Reading a nanobody interface through its variants

The target is a DUF4097 domain-containing protein from Oceanobacillus iheyensis, possibly a single domain of it: MTFDDVVGNITGKTKAGQITFANDHIDQSIQLETGHGKIVLETEQNPANAEFDVQTGSGKIDILGQYTGNTVIGNGENLIKLKTGAGSITIY

The starting binder is a nanobody of 121 residues: QVQLVESGGGLVQAGGSLRLSCAASGFSIIGSYPHWYRQAPGKEREWVAAIISSGGSTHYADSVKGRFTISRDNAKNTVYLQMNSLKPEDTAVYYCNVRELGDDGRLSSYWGQGTQVTVSS

The site spans target strand residues, including Q31, E51, D53, V72, L79 and K81, and loop residues, including N70 and N75 to E77. In the binder's CDR1, Y33 and H35 hydrogen-bond to target D53 and E51, respectively. CDR2 lies near target D53 and N70, CDR3 reaches from target E77 to Q31, and framework residues Y37 and W47 meet target N75.

All structures and binding effects described here are computed, not measured. Numbering is sequential along each chain and follows no antibody scheme. Every replacement is in the binder, and each variant is built on and compared with the incumbent, the leading design at that point.

We begin with R99Q in CDR3. The arginine forms a salt bridge with target E51, hydrogen-bonds to the backbone of G76 and rests against E77. For the R99Q variant, binding to the target probably deteriorates. Glutamine only grazes target G76, E77 and L79, and new contacts elsewhere do not compensate. This acidic patch seems to need arginine's reach and positive charge, so R99 stays.

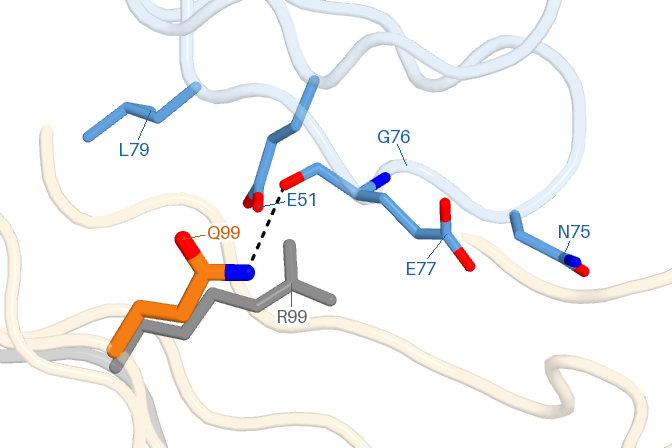
R99Q near target E51, G76 and E77, with the old side chain gray, the new one orange and target residues blue. Each close-up shows one of several predicted models, with close polar atoms joined by dashes; some don't hold up in repeat predictions, and the text doesn't count them.

Next is S54G in CDR2. The serine hydrogen-bonds to target D53, lies against Q55 and bonds to N70 through its own backbone. The S54G variant shows essentially unchanged predicted binding. Glycine makes backbone hydrogen bonds to target D53 and N70, which suggests that the main chain does the important work here. The incumbent stands.

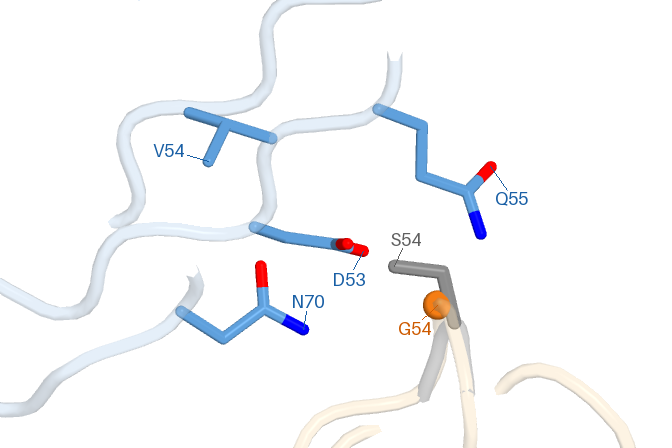
S54G beside target D53, Q55 and N70.

S53L replaces the neighboring CDR2 serine, which only brushes target D53. From what the model says, S53L likely enhances binding, and it becomes the incumbent. Leucine has just as little contact with the target, although binder S54 gains a hydrogen bond to target Q55. The direct contacts explain little; leucine may instead support a favorable loop shape.

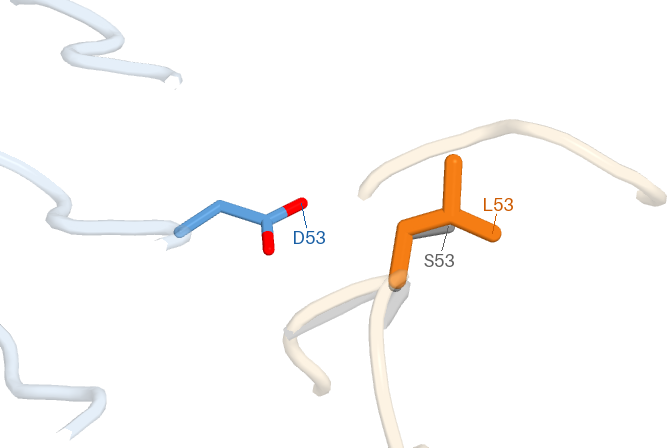
S53L beside target D53.

Now take I52L, S54T and R99S together. In CDR2, I52 sits against target E51, D53, N70 and T71, while S54 bonds to target D53, Q55 and N70. R99 supplies the salt bridge. For this variant, binding probably deteriorates sharply, and the model cannot place the binder reliably. Losing the arginine is a plausible cause, given R99Q, but the reshaped CDR2 side chains may share the blame. None is kept.

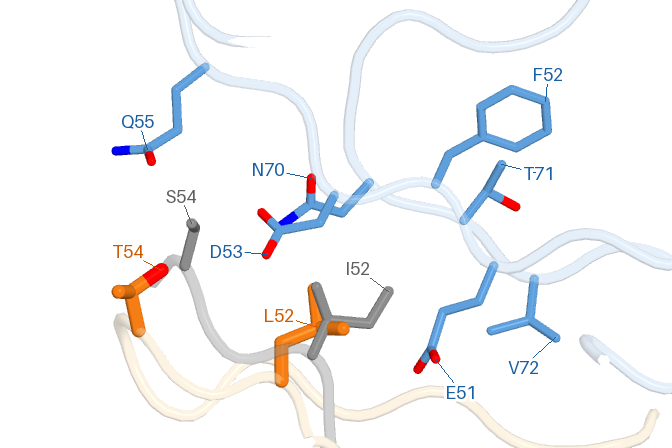
I52L and S54T, overlaid on the earlier design's pose, near target E51, D53, Q55 and N70.

S54G returns, now with L53 beside it, removing the serine side chain that bonds to target D53 and Q55. The variant shows about the same predicted binding, and the incumbent remains. The backbone bonds to target D53 and N70 survive. Evidently the bond to Q55 is dispensable, making it a poor explanation for the benefit of S53L.

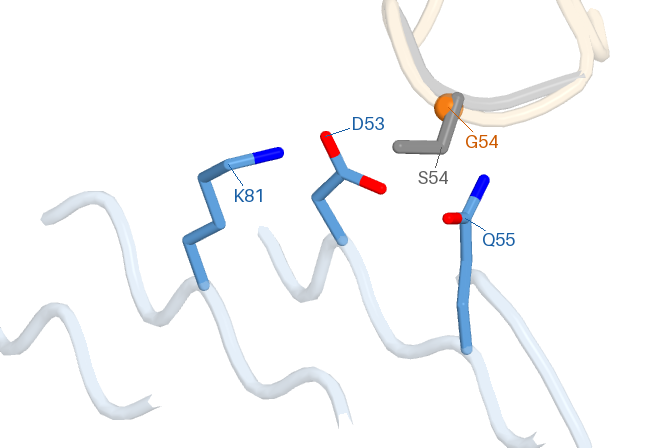
S54G near target D53, Q55 and K81.

S54R puts a long, positive side chain in place of that same serine next to target D53. From what the model says, S54R likely diminishes binding greatly, and it is dropped. Arginine finds no lasting partner, and even the backbone bonds disappear. Since glycine is tolerated, the trouble is probably bulk: a nearby acid is no help if the side chain displaces the loop.

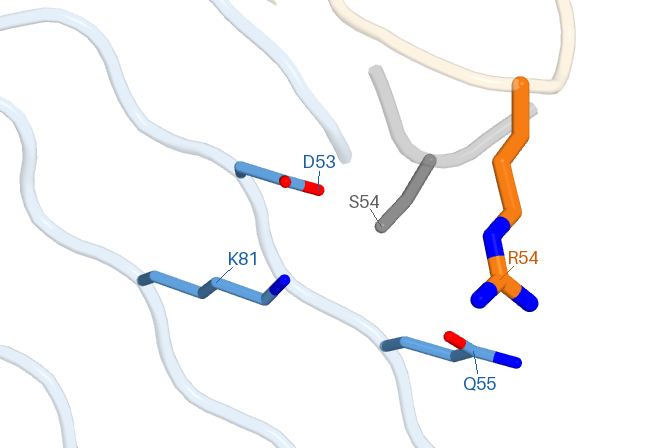
S54R near target D53, Q55 and K81.

D103S removes a negative charge from a CDR3 position that makes no persistent contact with the target. For the D103S variant, binding probably persists unchanged. Serine also stays clear of the target, so this charge seems to matter little. The incumbent keeps D103.

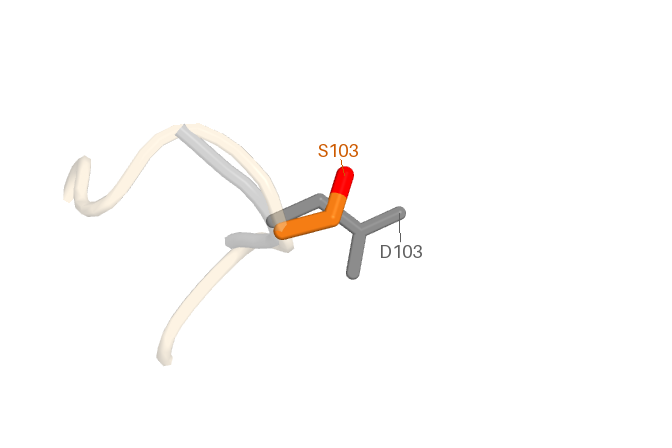
D103S, with no target residue close enough to draw.

I30S and G31D in CDR1 come with G56D in CDR2, all at positions that do not engage the target. The variant shows much the same predicted binding and is not adopted. The new residues remain uninvolved, while binder S54 and S57 gain hydrogen bonds to target N70 and S54 loses its bond to Q55. The added acids are presumably tolerated because they lie outside the contact surface.

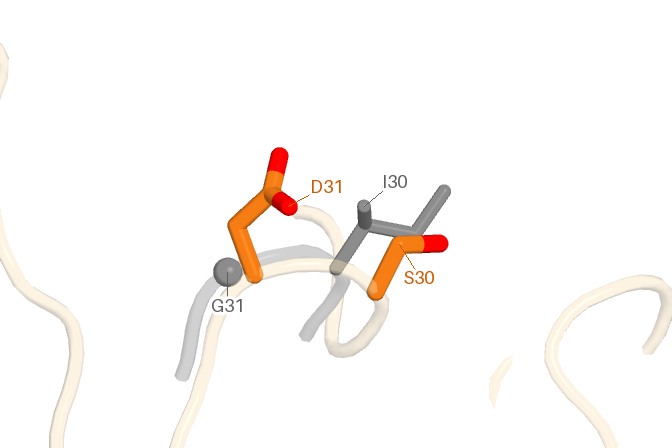
I30S and G31D, with no target residue in drawing range.

G56D is then tried alone, again replacing a glycine with no regular target partner. From what the model says, G56D likely has no real effect on binding. The aspartate finds no partner either. Binder S57 gains a bond to target N70 and binder Y33 loses contact with target E51, shifts that may be minor or may cancel. The incumbent holds.

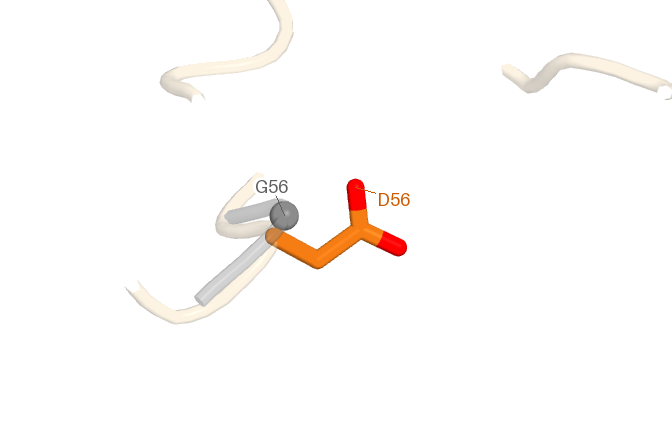
G56D, with no target residue near enough to show.

Y33W, I52V and L101G alter all three CDRs. Y33 lies against target E51, D53 and L79 and hydrogen-bonds to D53; I52 also covers E51 and D53; L101 meets target Q31 and K81. For this variant, binding probably deteriorates severely, and no dependable complex emerges. Tryptophan is larger and lacks tyrosine's hydroxyl, while valine and glycine remove nonpolar surface. Any of these could hurt, and all are discarded.

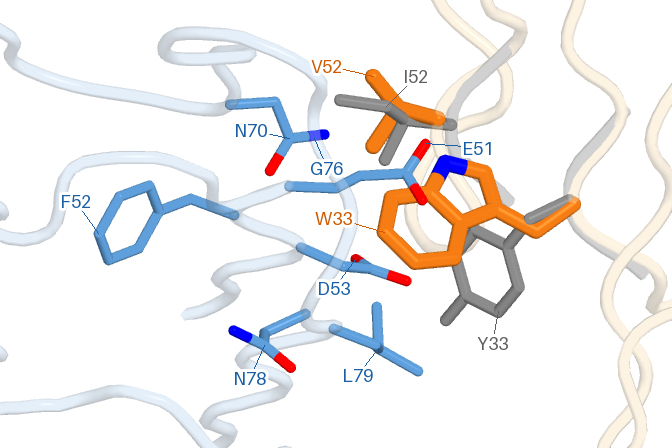
Y33W and I52V, superposed on the earlier design's pose, near target E51, D53, N70 and L79.

The next variant combines G31N, S54G and R106S. G31 in CDR1 and R106 in CDR3 have no stable target contacts, while S54 bonds to target D53, Q55 and N70. The variant shows better predicted binding and becomes the incumbent with all three replacements. Binder N31 and S106 remain off the target, G54 keeps the backbone bonds, and I52 loses contact with target T71. These contacts do not explain the gain. S54G alone is neutral, so the other replacements, or the combination, may act indirectly.

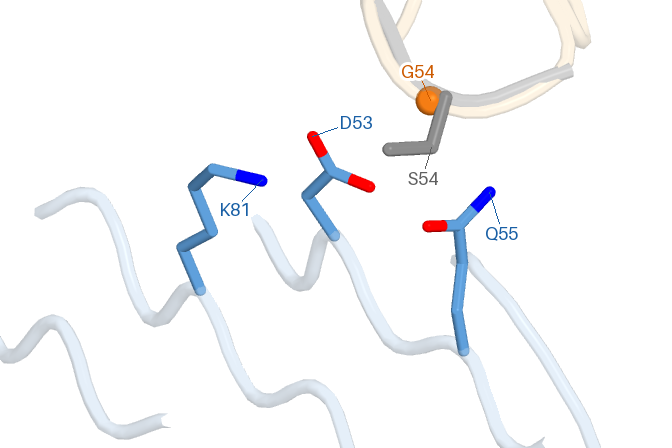
S54G, from the combined variant, near target D53, Q55 and K81.

S57R replaces a CDR2 serine that, in this incumbent, hydrogen-bonds to target N70. From what the model says, S57R likely diminishes binding by a wide margin. The binder has no well-defined placement, and S57 is retained. A short polar side chain can bond to the asparagine at close range, whereas arginine may be too long to fit.

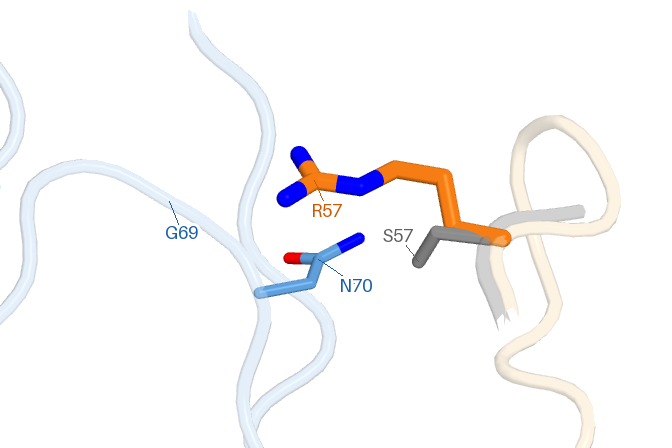
S57R beside target G69 and N70.

N31G and G54S restore two starting residues, accompanied by L53I. N31 is away from the target, L53 skims target D53, and G54 makes its backbone bonds. For this variant, binding probably deteriorates greatly, so it is set aside. Serine recovers its bonds to target D53 and Q55, and binder I52 regains target T71, but binder G105 loses its backbone bond to target Q31. Isoleucine touches as lightly as leucine, though branching near the backbone might disturb the loop. Its effect cannot be separated from the reversions, but added contacts clearly do not guarantee a better prediction.

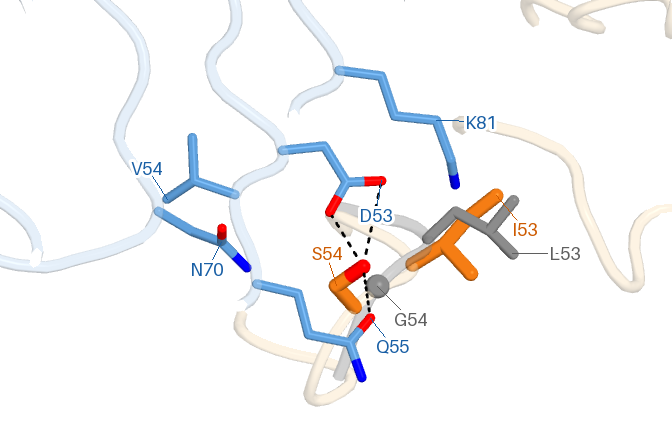
G54S and L53I near target D53, Q55 and N70.

Consider L53R, S57Q and G105T. L53 has marginal contact with target D53, S57 bonds to target N70, and the backbone of G105 in CDR3 bonds to target Q31. The variant shows far poorer predicted binding, with no trustworthy arrangement of the complex. Each replacement enlarges a side chain, so crowding or loop distortion is plausible, though no single culprit is identified. The incumbent stays.

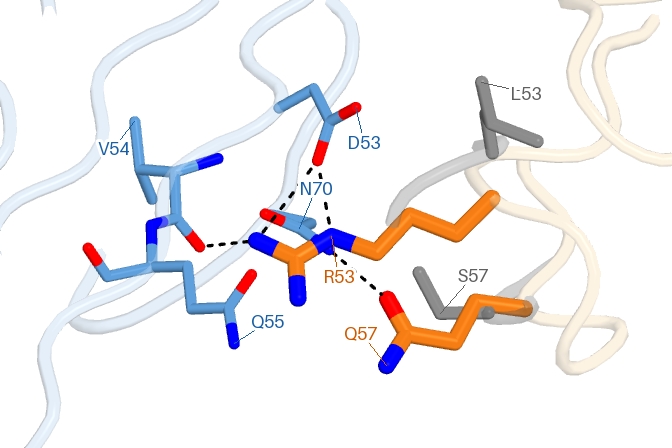
L53R and S57Q near target D53, Q55 and N70.

L53G removes the leucine side chain, at a position that only just reaches target D53. From what the model says, L53G likely diminishes binding, and L53 is kept. Glycine lightly touches target D53 and N70, but binder G54 loses its backbone bonds and binder H59 leaves target V72. Contacts gained by binder I52 and L101 do not make up for this. The result supports the inference that leucine holds CDR2 in shape for its neighbors.

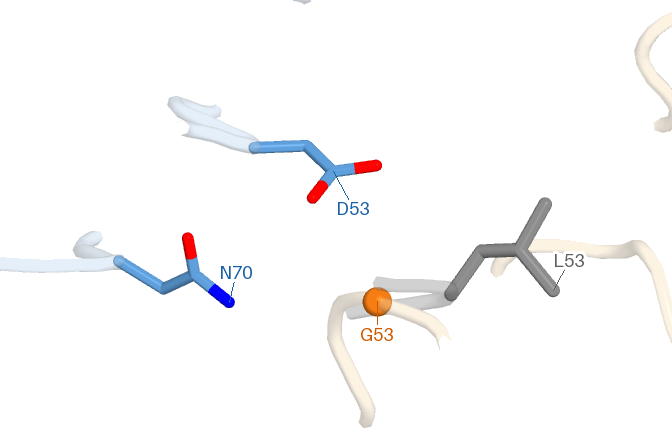
L53G beside target D53 and N70.

Y33W, H35E and S57I replace residues that hydrogen-bond to target D53, E51 and N70, respectively. For this variant, binding probably deteriorates drastically, and the model settles on no credible binding mode. Glutamate would face the like charge of target E51, isoleucine cannot bond through its side chain, and tryptophan may crowd the site. These explanations remain untested individually, and nothing is carried forward.

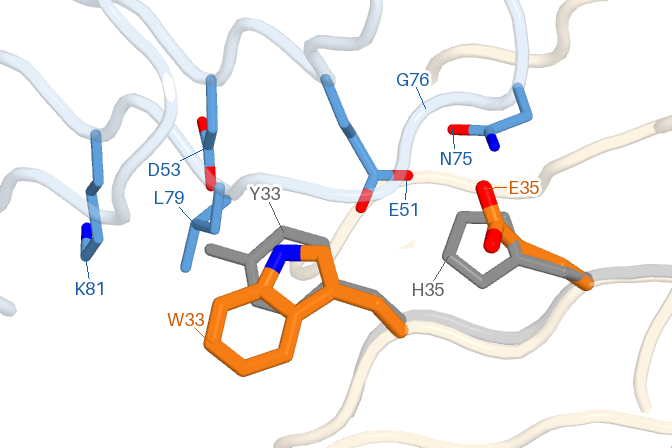
Y33W and H35E, laid over the earlier design's pose, near target E51, D53 and L79.

I52V, G105A and L107I are chemically conservative replacements. I52 rests on target E51, D53 and N70, G105 bonds to target Q31, and L107 in CDR3 contacts target L79. The variant shows poorer predicted binding and is not retained. Valine keeps the same partners, but A105 now meets target N9 and I107 meets target S29. Binder L101 gains target Q31 and L79, while R99 loses target E77. This pattern suggests that CDR3 shifts, although a cost from valine cannot be excluded.

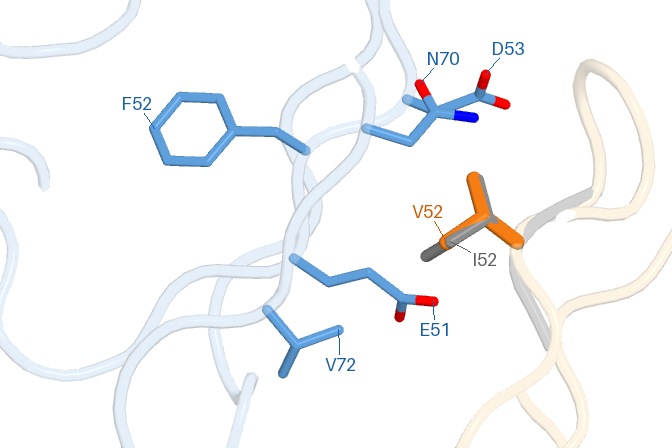
I52V near target E51, D53 and N70.

The best design overall carries G31N, S53L, S54G and R106S. It is predicted to bind far better than the start, with a confidently modelled interface. Its sequence is: QVQLVESGGGLVQAGGSLRLSCAASGFSIINSYPHWYRQAPGKEREWVAAIILGGGSTHYADSVKGRFTISRDNAKNTVYLQMNSLKPEDTAVYYCNVRELGDDGSLSSYWGQGTQVTVSS

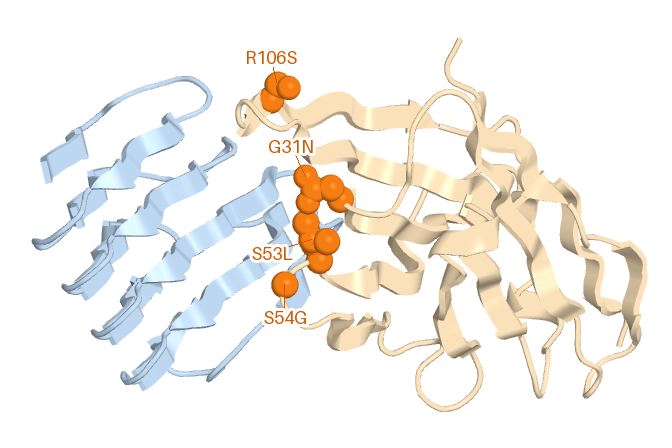
The final complex, with the target pale blue, the binder pale orange and side chains differing from the start as orange spheres.

The predictions favor a binder that meets target E51 and D53 with a long positive side chain at R99 and hydrogen-bonding rings at Y33 and H35, with nonpolar I52 alongside. In CDR2 they favor leucine at 53, glycine or serine at 54 so the backbone can reach target D53 and N70, and a small polar residue at 57. The leading design also keeps L101 and L107 against target K81 and L79, and glycine at 105 next to target Q31. Binder Y37, W47 and H59 cover the region around target V72 and N75, but are never varied.

The predictions argue against glutamine at binder position 99, glycine at 53 and arginine at 54 or 57. Tryptophan at 33, an acid at 35 and larger residues at 105 are suspect only from combined variants. Positions 56 and 103 appear more forgiving. Above all, the models favor preserving the charged center and the loop shapes that present it, including through residues that hardly touch the target.